# Side-chain substitutions in a minibinder against a nitroreductase

The target was a nitroreductase from Chloroflexota, possibly a single domain of the protein. Its binding site consisted largely of loops, bordered by helix and strand, and was rich in arginine and histidine.

Target sequence: MNHHPNSLQRFLHRFLILKPVSAFLARALQPLDEAALYLTRGRHTVTELVGLPIIELDTFGARTGLRRSHPLVGLMEGDKIALIGSNFGRAHHPAWVHNLRARPECVVHFGRRSANYLARQVEGEERARYWNLALEYYKGYALYEERAAPRKISVWILEPIVAPS

Starting binder, 84 residues: SLTVDFDIPEIRAALTRAGLSEDFQDDAIANAEGSVADRSEDGRELTLEDFAEIIQEFQGDLTRPAIEEAARAFYDDYREALAA

Folding the sequences together gives this model.
Amino acid sequence: MNHHPNSLQRFLHRFLILKPVSAFLARALQPLDEAALYLTRGRHTVTELVGLPIIELDTFGARTGLRRSHPLVGLMEGDKIALIGSNFGRAHHPAWVHNLRARPECVVHFGRRSANYLARQVEGEERARYWNLALEYYKGYALYEERAAPRKISVWILEPIVAPS
Amino acid sequence: SLTVDFDIPEIRAALTRAGLSEDFQDDAIANAEGSVADRSEDGRELTLEDFAEIIQEFQGDLTRPAIEEAARAFYDDYREALAA
Repeated sequence: MNHHPNSLQRFLHRFLILKPVSAFLARALQPLDEAALYLTRGRHTVTELVGLPIIELDTFGARTGLRRSHPLVGLMEGDKIALIGSNFGRAHHPAWVHNLRARPECVVHFGRRSANYLARQVEGEERARYWNLALEYYKGYALYEERAAPRKISVWILEPIVAPS
Repeated sequence: SLTVDFDIPEIRAALTRAGLSEDFQDDAIANAEGSVADRSEDGRELTLEDFAEIIQEFQGDLTRPAIEEAARAFYDDYREALAA
């Protein structure tokens, strides 16, 4: 279940969109969140403190199939999860986008639970709906869209895989 | 779109000097090639910093100078491909 950010978190979001802060976080947030997950046994990230719904996504390397774990925002809608490939507005897609293009099977961790998902990239009106949903949680995505231009930020939907019986 | 082949000895050597394992080198190369293809259609050129950021995603403990040295190997090859 997604929780909308409170007033303090919305204020902090204004700080996060400053270009020097965003540039620093783009370089540092992944190792900081990995360290926080390690120290809290998979329970907390730095990004979580600002009220964004964080998941841990396992993708598999495009050539090697080796598992890579990525802490990122996962917007829940029923049993589906929306992912936004903003990469802090960088000119290139994040690694998990390239991995999911090559191999759409992925695993999502919810603390100590996990589930298998199949990823698909969405376009058109479906993309627009999930993009607008993401903006409800974090206005900074609009700034990342401007920074990433002309790269179109990809939007992905994870659908749960029913285990074979 | 621009297709590049970053799986060349010069780039592999730079990634090895930077300390990426062979498996991470394979994935970093694939990611960089995909990023070039995506950006060539959009018209905005990738920078040295973009390649550094791509490499950093695959290795959490590399020093910044090592990342930048490897990024320069990618960037130089990319610039030659753009000029062709």

All structures and binding effects described here were computed and would need confirmation by experiment.

## 1. D27W

As a result of D27W, predicted affinity decreased. Asp27, on the binder's second helix, had hydrogen-bonded to the target's Thr64 side chain and the backbone of Arg63 and Thr64. Tryptophan could not be placed reliably, but presumably failed to replace those bonds.

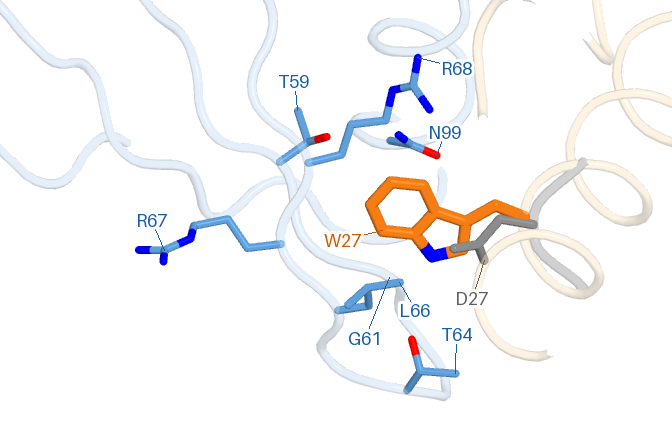
D27W near target Gly61, Thr64 and Arg68, with the old side chain gray, the new one orange and target residues blue. Dashes in these pictures mark polar contacts in a single prediction; the description keeps to bonds found in a majority of the models.

## 2. I29V

I29V left the binder, by prediction, neither tighter nor looser than the starting design. At this second-helix position both side chains only grazed target Arg63, so there was probably little to lose. Ile29 stayed.

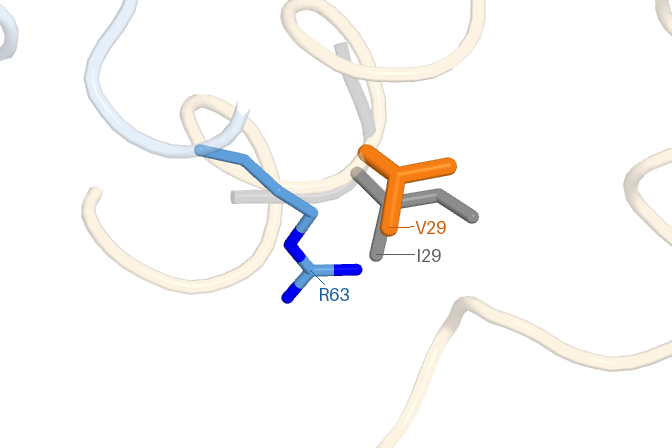
I29V beside target Arg63.

## 3. D27A

Given D27A, the binder was expected to bind worse, and no dependable pose emerged. With both a small and a bulky replacement disfavored, the likely common cause was the loss of aspartate's hydrogen bonds to the target loop.

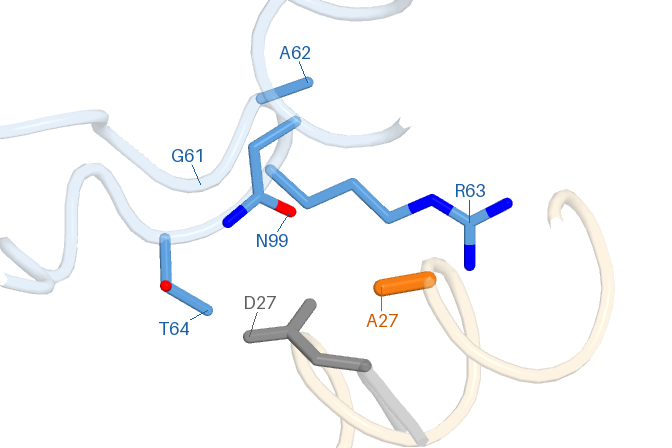
D27A with target Gly61, Arg63 and Thr64.

## 4. D26A

The D26A variant appeared in the model to bind far more strongly than the starting design, and became the best design so far. Both residues rested against target Arg63 from the second helix, so the contacts did not explain the gain. Alanine may have stabilized the helix, at little cost because Asp26 had formed no salt bridge there.

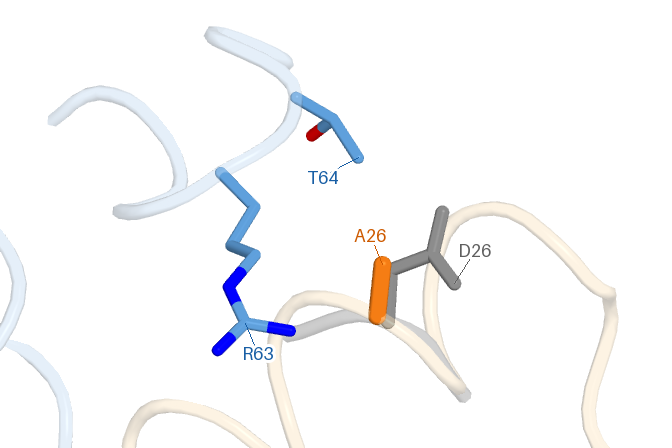
D26A beside target Arg63 and Thr64.

## 5. F24D

After F24D, the binder was predicted to hold the target far more tightly, and the substitution was kept. Phe24, on the second helix, had merely brushed target Arg68, whereas Asp24 formed a salt bridge with it. Binder Asp27 also gained a bridge to that arginine. This charge pairing apparently outweighed losses elsewhere, including a bridge from binder Asp7 to target Arg63.

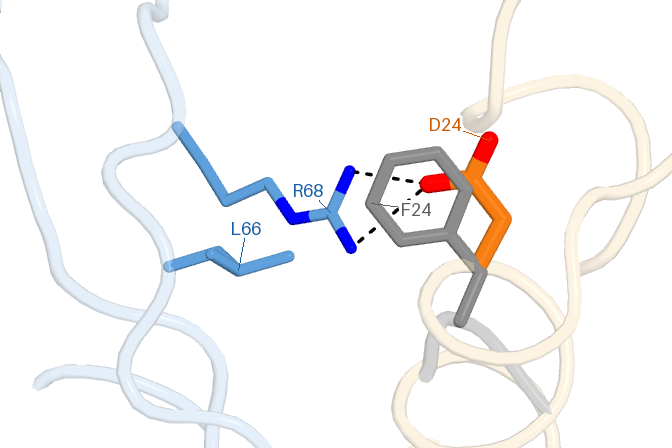
F24D with target Leu66 and Arg68.

## 6. N31I

N31I produced essentially unaltered computed binding and was set aside. Like asparagine, isoleucine lay against target Ala95 and His98 from the middle of the second helix. Greater hydrophobicity over the same patch brought no evident benefit.

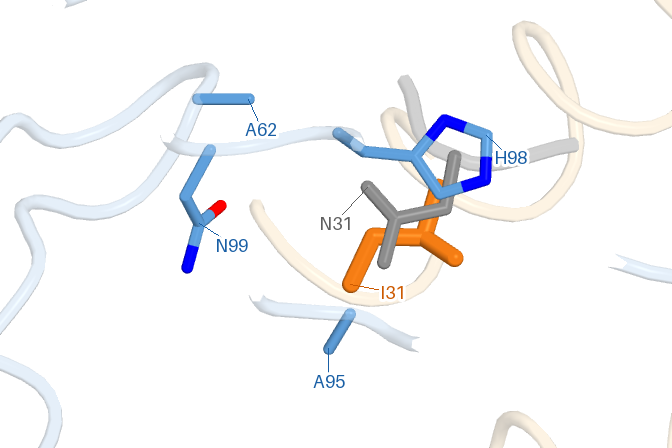
N31I facing target Ala95 and His98.

## 7. D27S

With D27S, predicted affinity fell sharply. Binder Asp27 now combined its hydrogen bonds to the target loop with the salt bridge to target Arg68. Serine's placement was uncertain, but a short, neutral hydroxyl probably could not do both jobs.

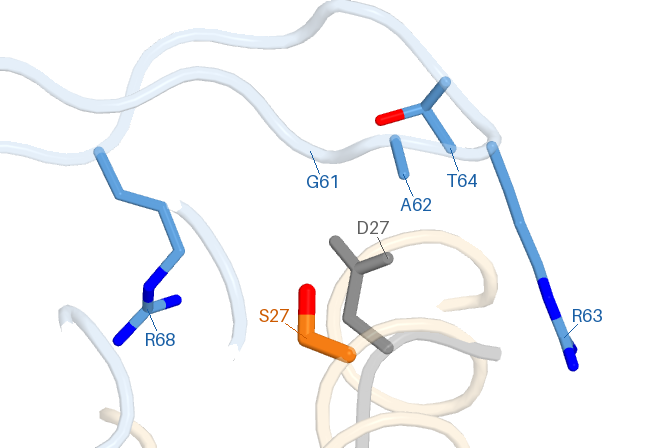
D27S with target Arg63, Thr64 and Arg68.

## 8. A30F

A30F made the modelled binder looser than the best design so far. Ala30, on the second helix, had sat against target Arg63. Phenylalanine reached target Ala62 as well, but binder Ala26 lost contact with target Arg63, and binder Asn31 with target Ala95. The ring may have crowded the loop.

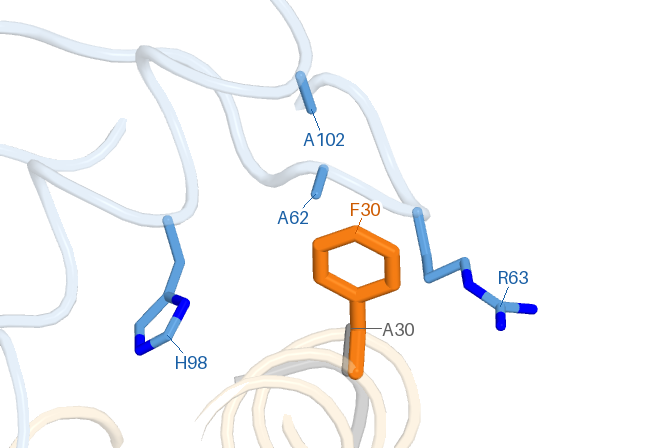
A30F beside target Ala62 and Arg63.

## 9. N31L

Given N31L, the binder was expected to bind much as before, so Asn31 stayed. Leucine added target His92 to the position's contacts. Binder Glu57 gained hydrogen bonds to target Asn87 and His92, while binder Glu53 lost its polar links to target Arg90 and His92. These changes may have cancelled out.

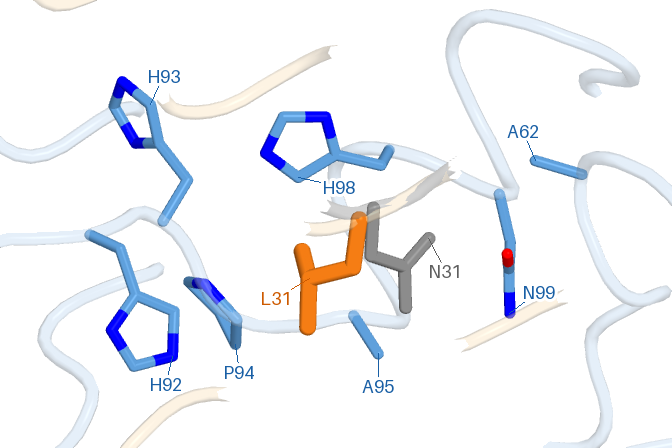
N31L with target His92, Ala95 and His98.

## 10. N31Y+G43F

The N31Y+G43F variant seemed, as computed, to bind about as strongly as the best design so far, and was not retained. Tyr31 hydrogen-bonded to target His92 and the backbone of His93 and Ala95, while binder Glu57 lost its bond to that alanine. Phe43, in a binder loop, only skimmed target Pro150, where glycine had made no lasting contact. Added contacts did not guarantee a better prediction.

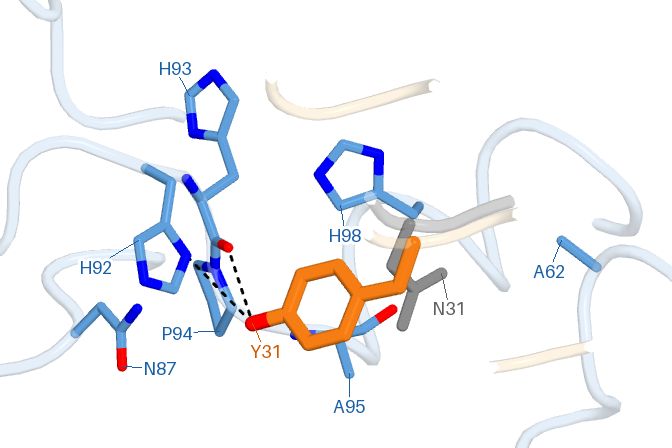
N31Y with target His92, His93, Ala95 and His98.

## 11. D38W

After D38W, the binder's predicted hold was far looser. Asp38, late in the second helix, had formed a salt bridge with target Arg101. Tryptophan touched target His93, Val97 and Arg101 but offered no countercharge. The missing bridge, perhaps together with the added bulk, was the likely cause.

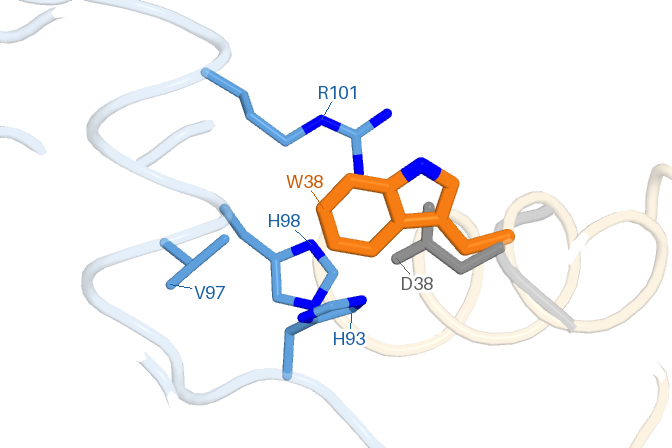
D38W with target His93, Val97 and Arg101.

## 12. R39F

R39F produced tighter modelled binding and was carried forward. Arg39, also on the second helix, had hydrogen-bonded to the backbone of target Ala91. Phenylalanine instead lay against target Ala91 and His92, while binder Arg44 took up a bond to that backbone and met target Arg151. A neutral ring may have suited this arginine-rich surface better than another positive charge.

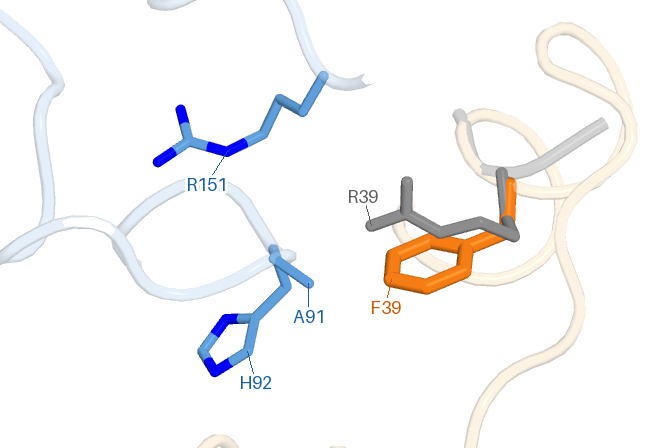
R39F with target Ala91, His92 and Arg151.

## 13. N31S+F39Q

As a result of N31S+F39Q, computed affinity decreased. Ser31 scarcely reached target His98, against which asparagine had rested, and Gln39 lost the ring's contacts with target Ala91 and His92. Reduced packing at either position could have been responsible.

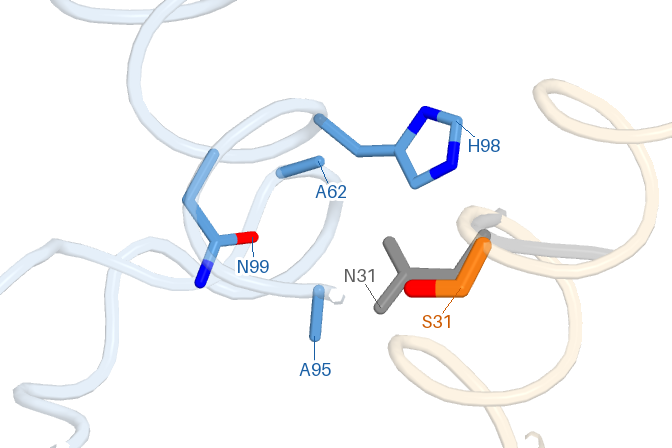
N31S near target Ala95 and His98.

## 14. A30W

A30W made the binder looser in the prediction. Like phenylalanine, tryptophan added contact with target Ala62 while binder Ala26 parted from target Arg63. Binder Glu33 also lost its salt bridge to that arginine. Both aromatic variants thus suggested that position 30 had little spare room.

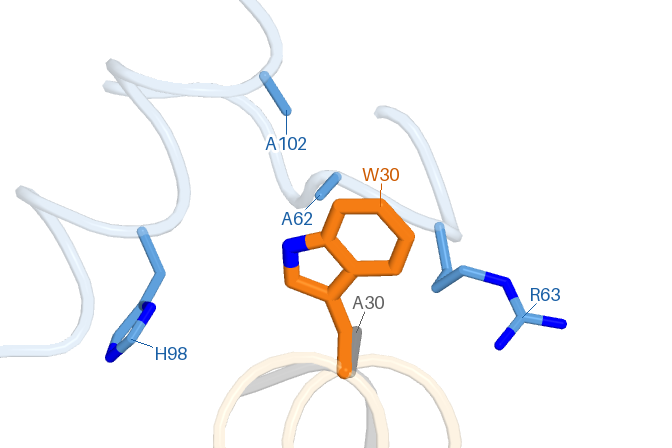
A30W beside target Ala62 and Arg63.

## 15. D38S+E57D

Given D38S+E57D, the binder was expected to bind far worse. Ser38 traded the salt bridge with target Arg101 for a hydrogen bond to target His93. On the binder's third helix, Glu57 had lain against target Pro94 and Ala95 and bonded to the latter's backbone, whereas the shorter aspartate hardly reached the surface. Lost charge and lost reach were both plausible causes, which this step could not separate.

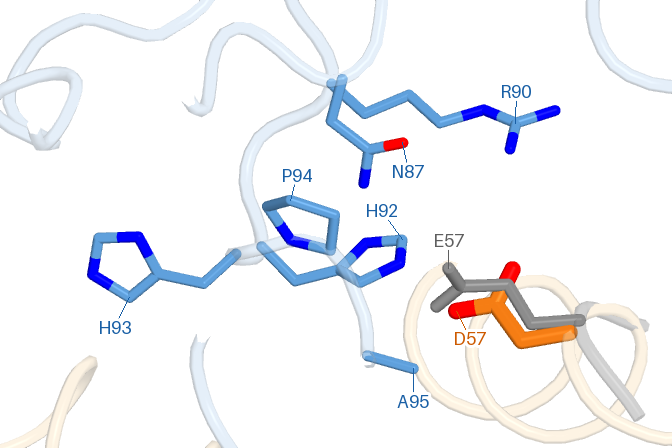
E57D with target Arg90, His92, Pro94 and Ala95.

## 16. N31I

The N31I variant, now in a binder carrying Phe39, was computed to bind less strongly than the best design so far. Isoleucine kept contact with target His98 and added Ala95, so the contacts left the decline unexplained. The same substitution had been neutral in step 6, suggesting that its effect depended on the surrounding sequence.

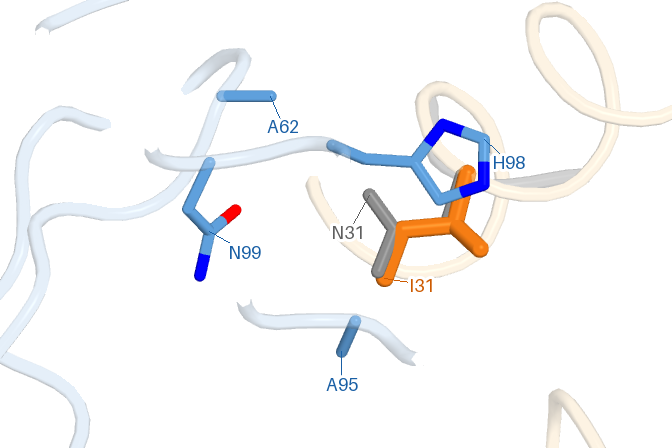
N31I with target Ala62, Ala95, His98 and Asn99.

## 17. A28L+N31I

After A28L+N31I, the binder was predicted to hold on more tightly than the best design so far, and both substitutions were kept. Ile31 again met target Ala95 and His98. Binder Glu57 gained hydrogen bonds to target Asn87 and His92, as binder Glu53 withdrew from target Arg90 and His92.

Since N31I alone had been unfavorable, A28L made the difference in this pairing, although neither residue at position 28 steadily touched the target. Leucine may have adjusted the second helix through packing within the binder. It was never tried alone.

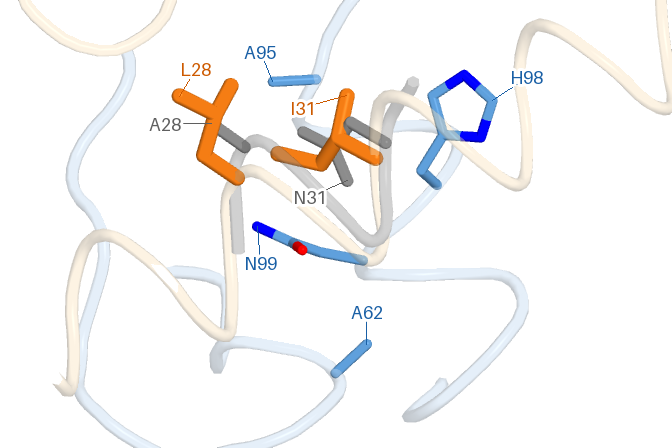
A28L+N31I with target Ala95 and His98.

## What the target favored

The best design overall carried F24D+D26A+A28L+N31I+R39F. It had a confidently modelled interface and was predicted to bind far better than the start.

Final sequence: SLTVDFDIPEIRAALTRAGLSEDDQADLIAIAEGSVADFSEDGRELTLEDFAEIIQEFQGDLTRPAIEEAARAFYDDYREALAA

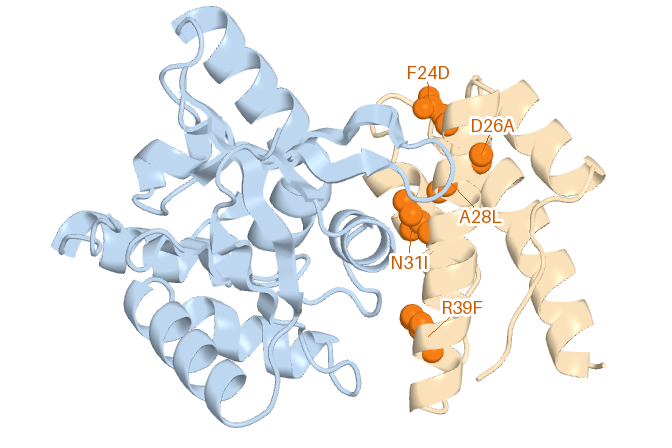
The final complex, with the target pale blue, the binder pale orange and side chains that differ from the start as orange spheres.

The predictions favored a second helix that presented carboxylates to the target's arginines: binder Asp24 and Asp27 to Arg68, Glu33 to Arg63, and Asp38 to Arg101. Asp27 also hydrogen-bonded to the target loop, and every replacement tried there fared worse.

Among these charges, the predictions preferred small alanines at binder positions 26 and 30, beside target Arg63, and phenylalanine at 39, against target Ala91 and His92. Binder Ile31 was favored only together with Leu28. On the third helix, Glu57 reached target Asn87, His92 and Ala95, although its contribution was never isolated.

The changes to avoid, on these predictions, were removing the acid at binder position 27 or 38 and placing a large aromatic ring at position 30.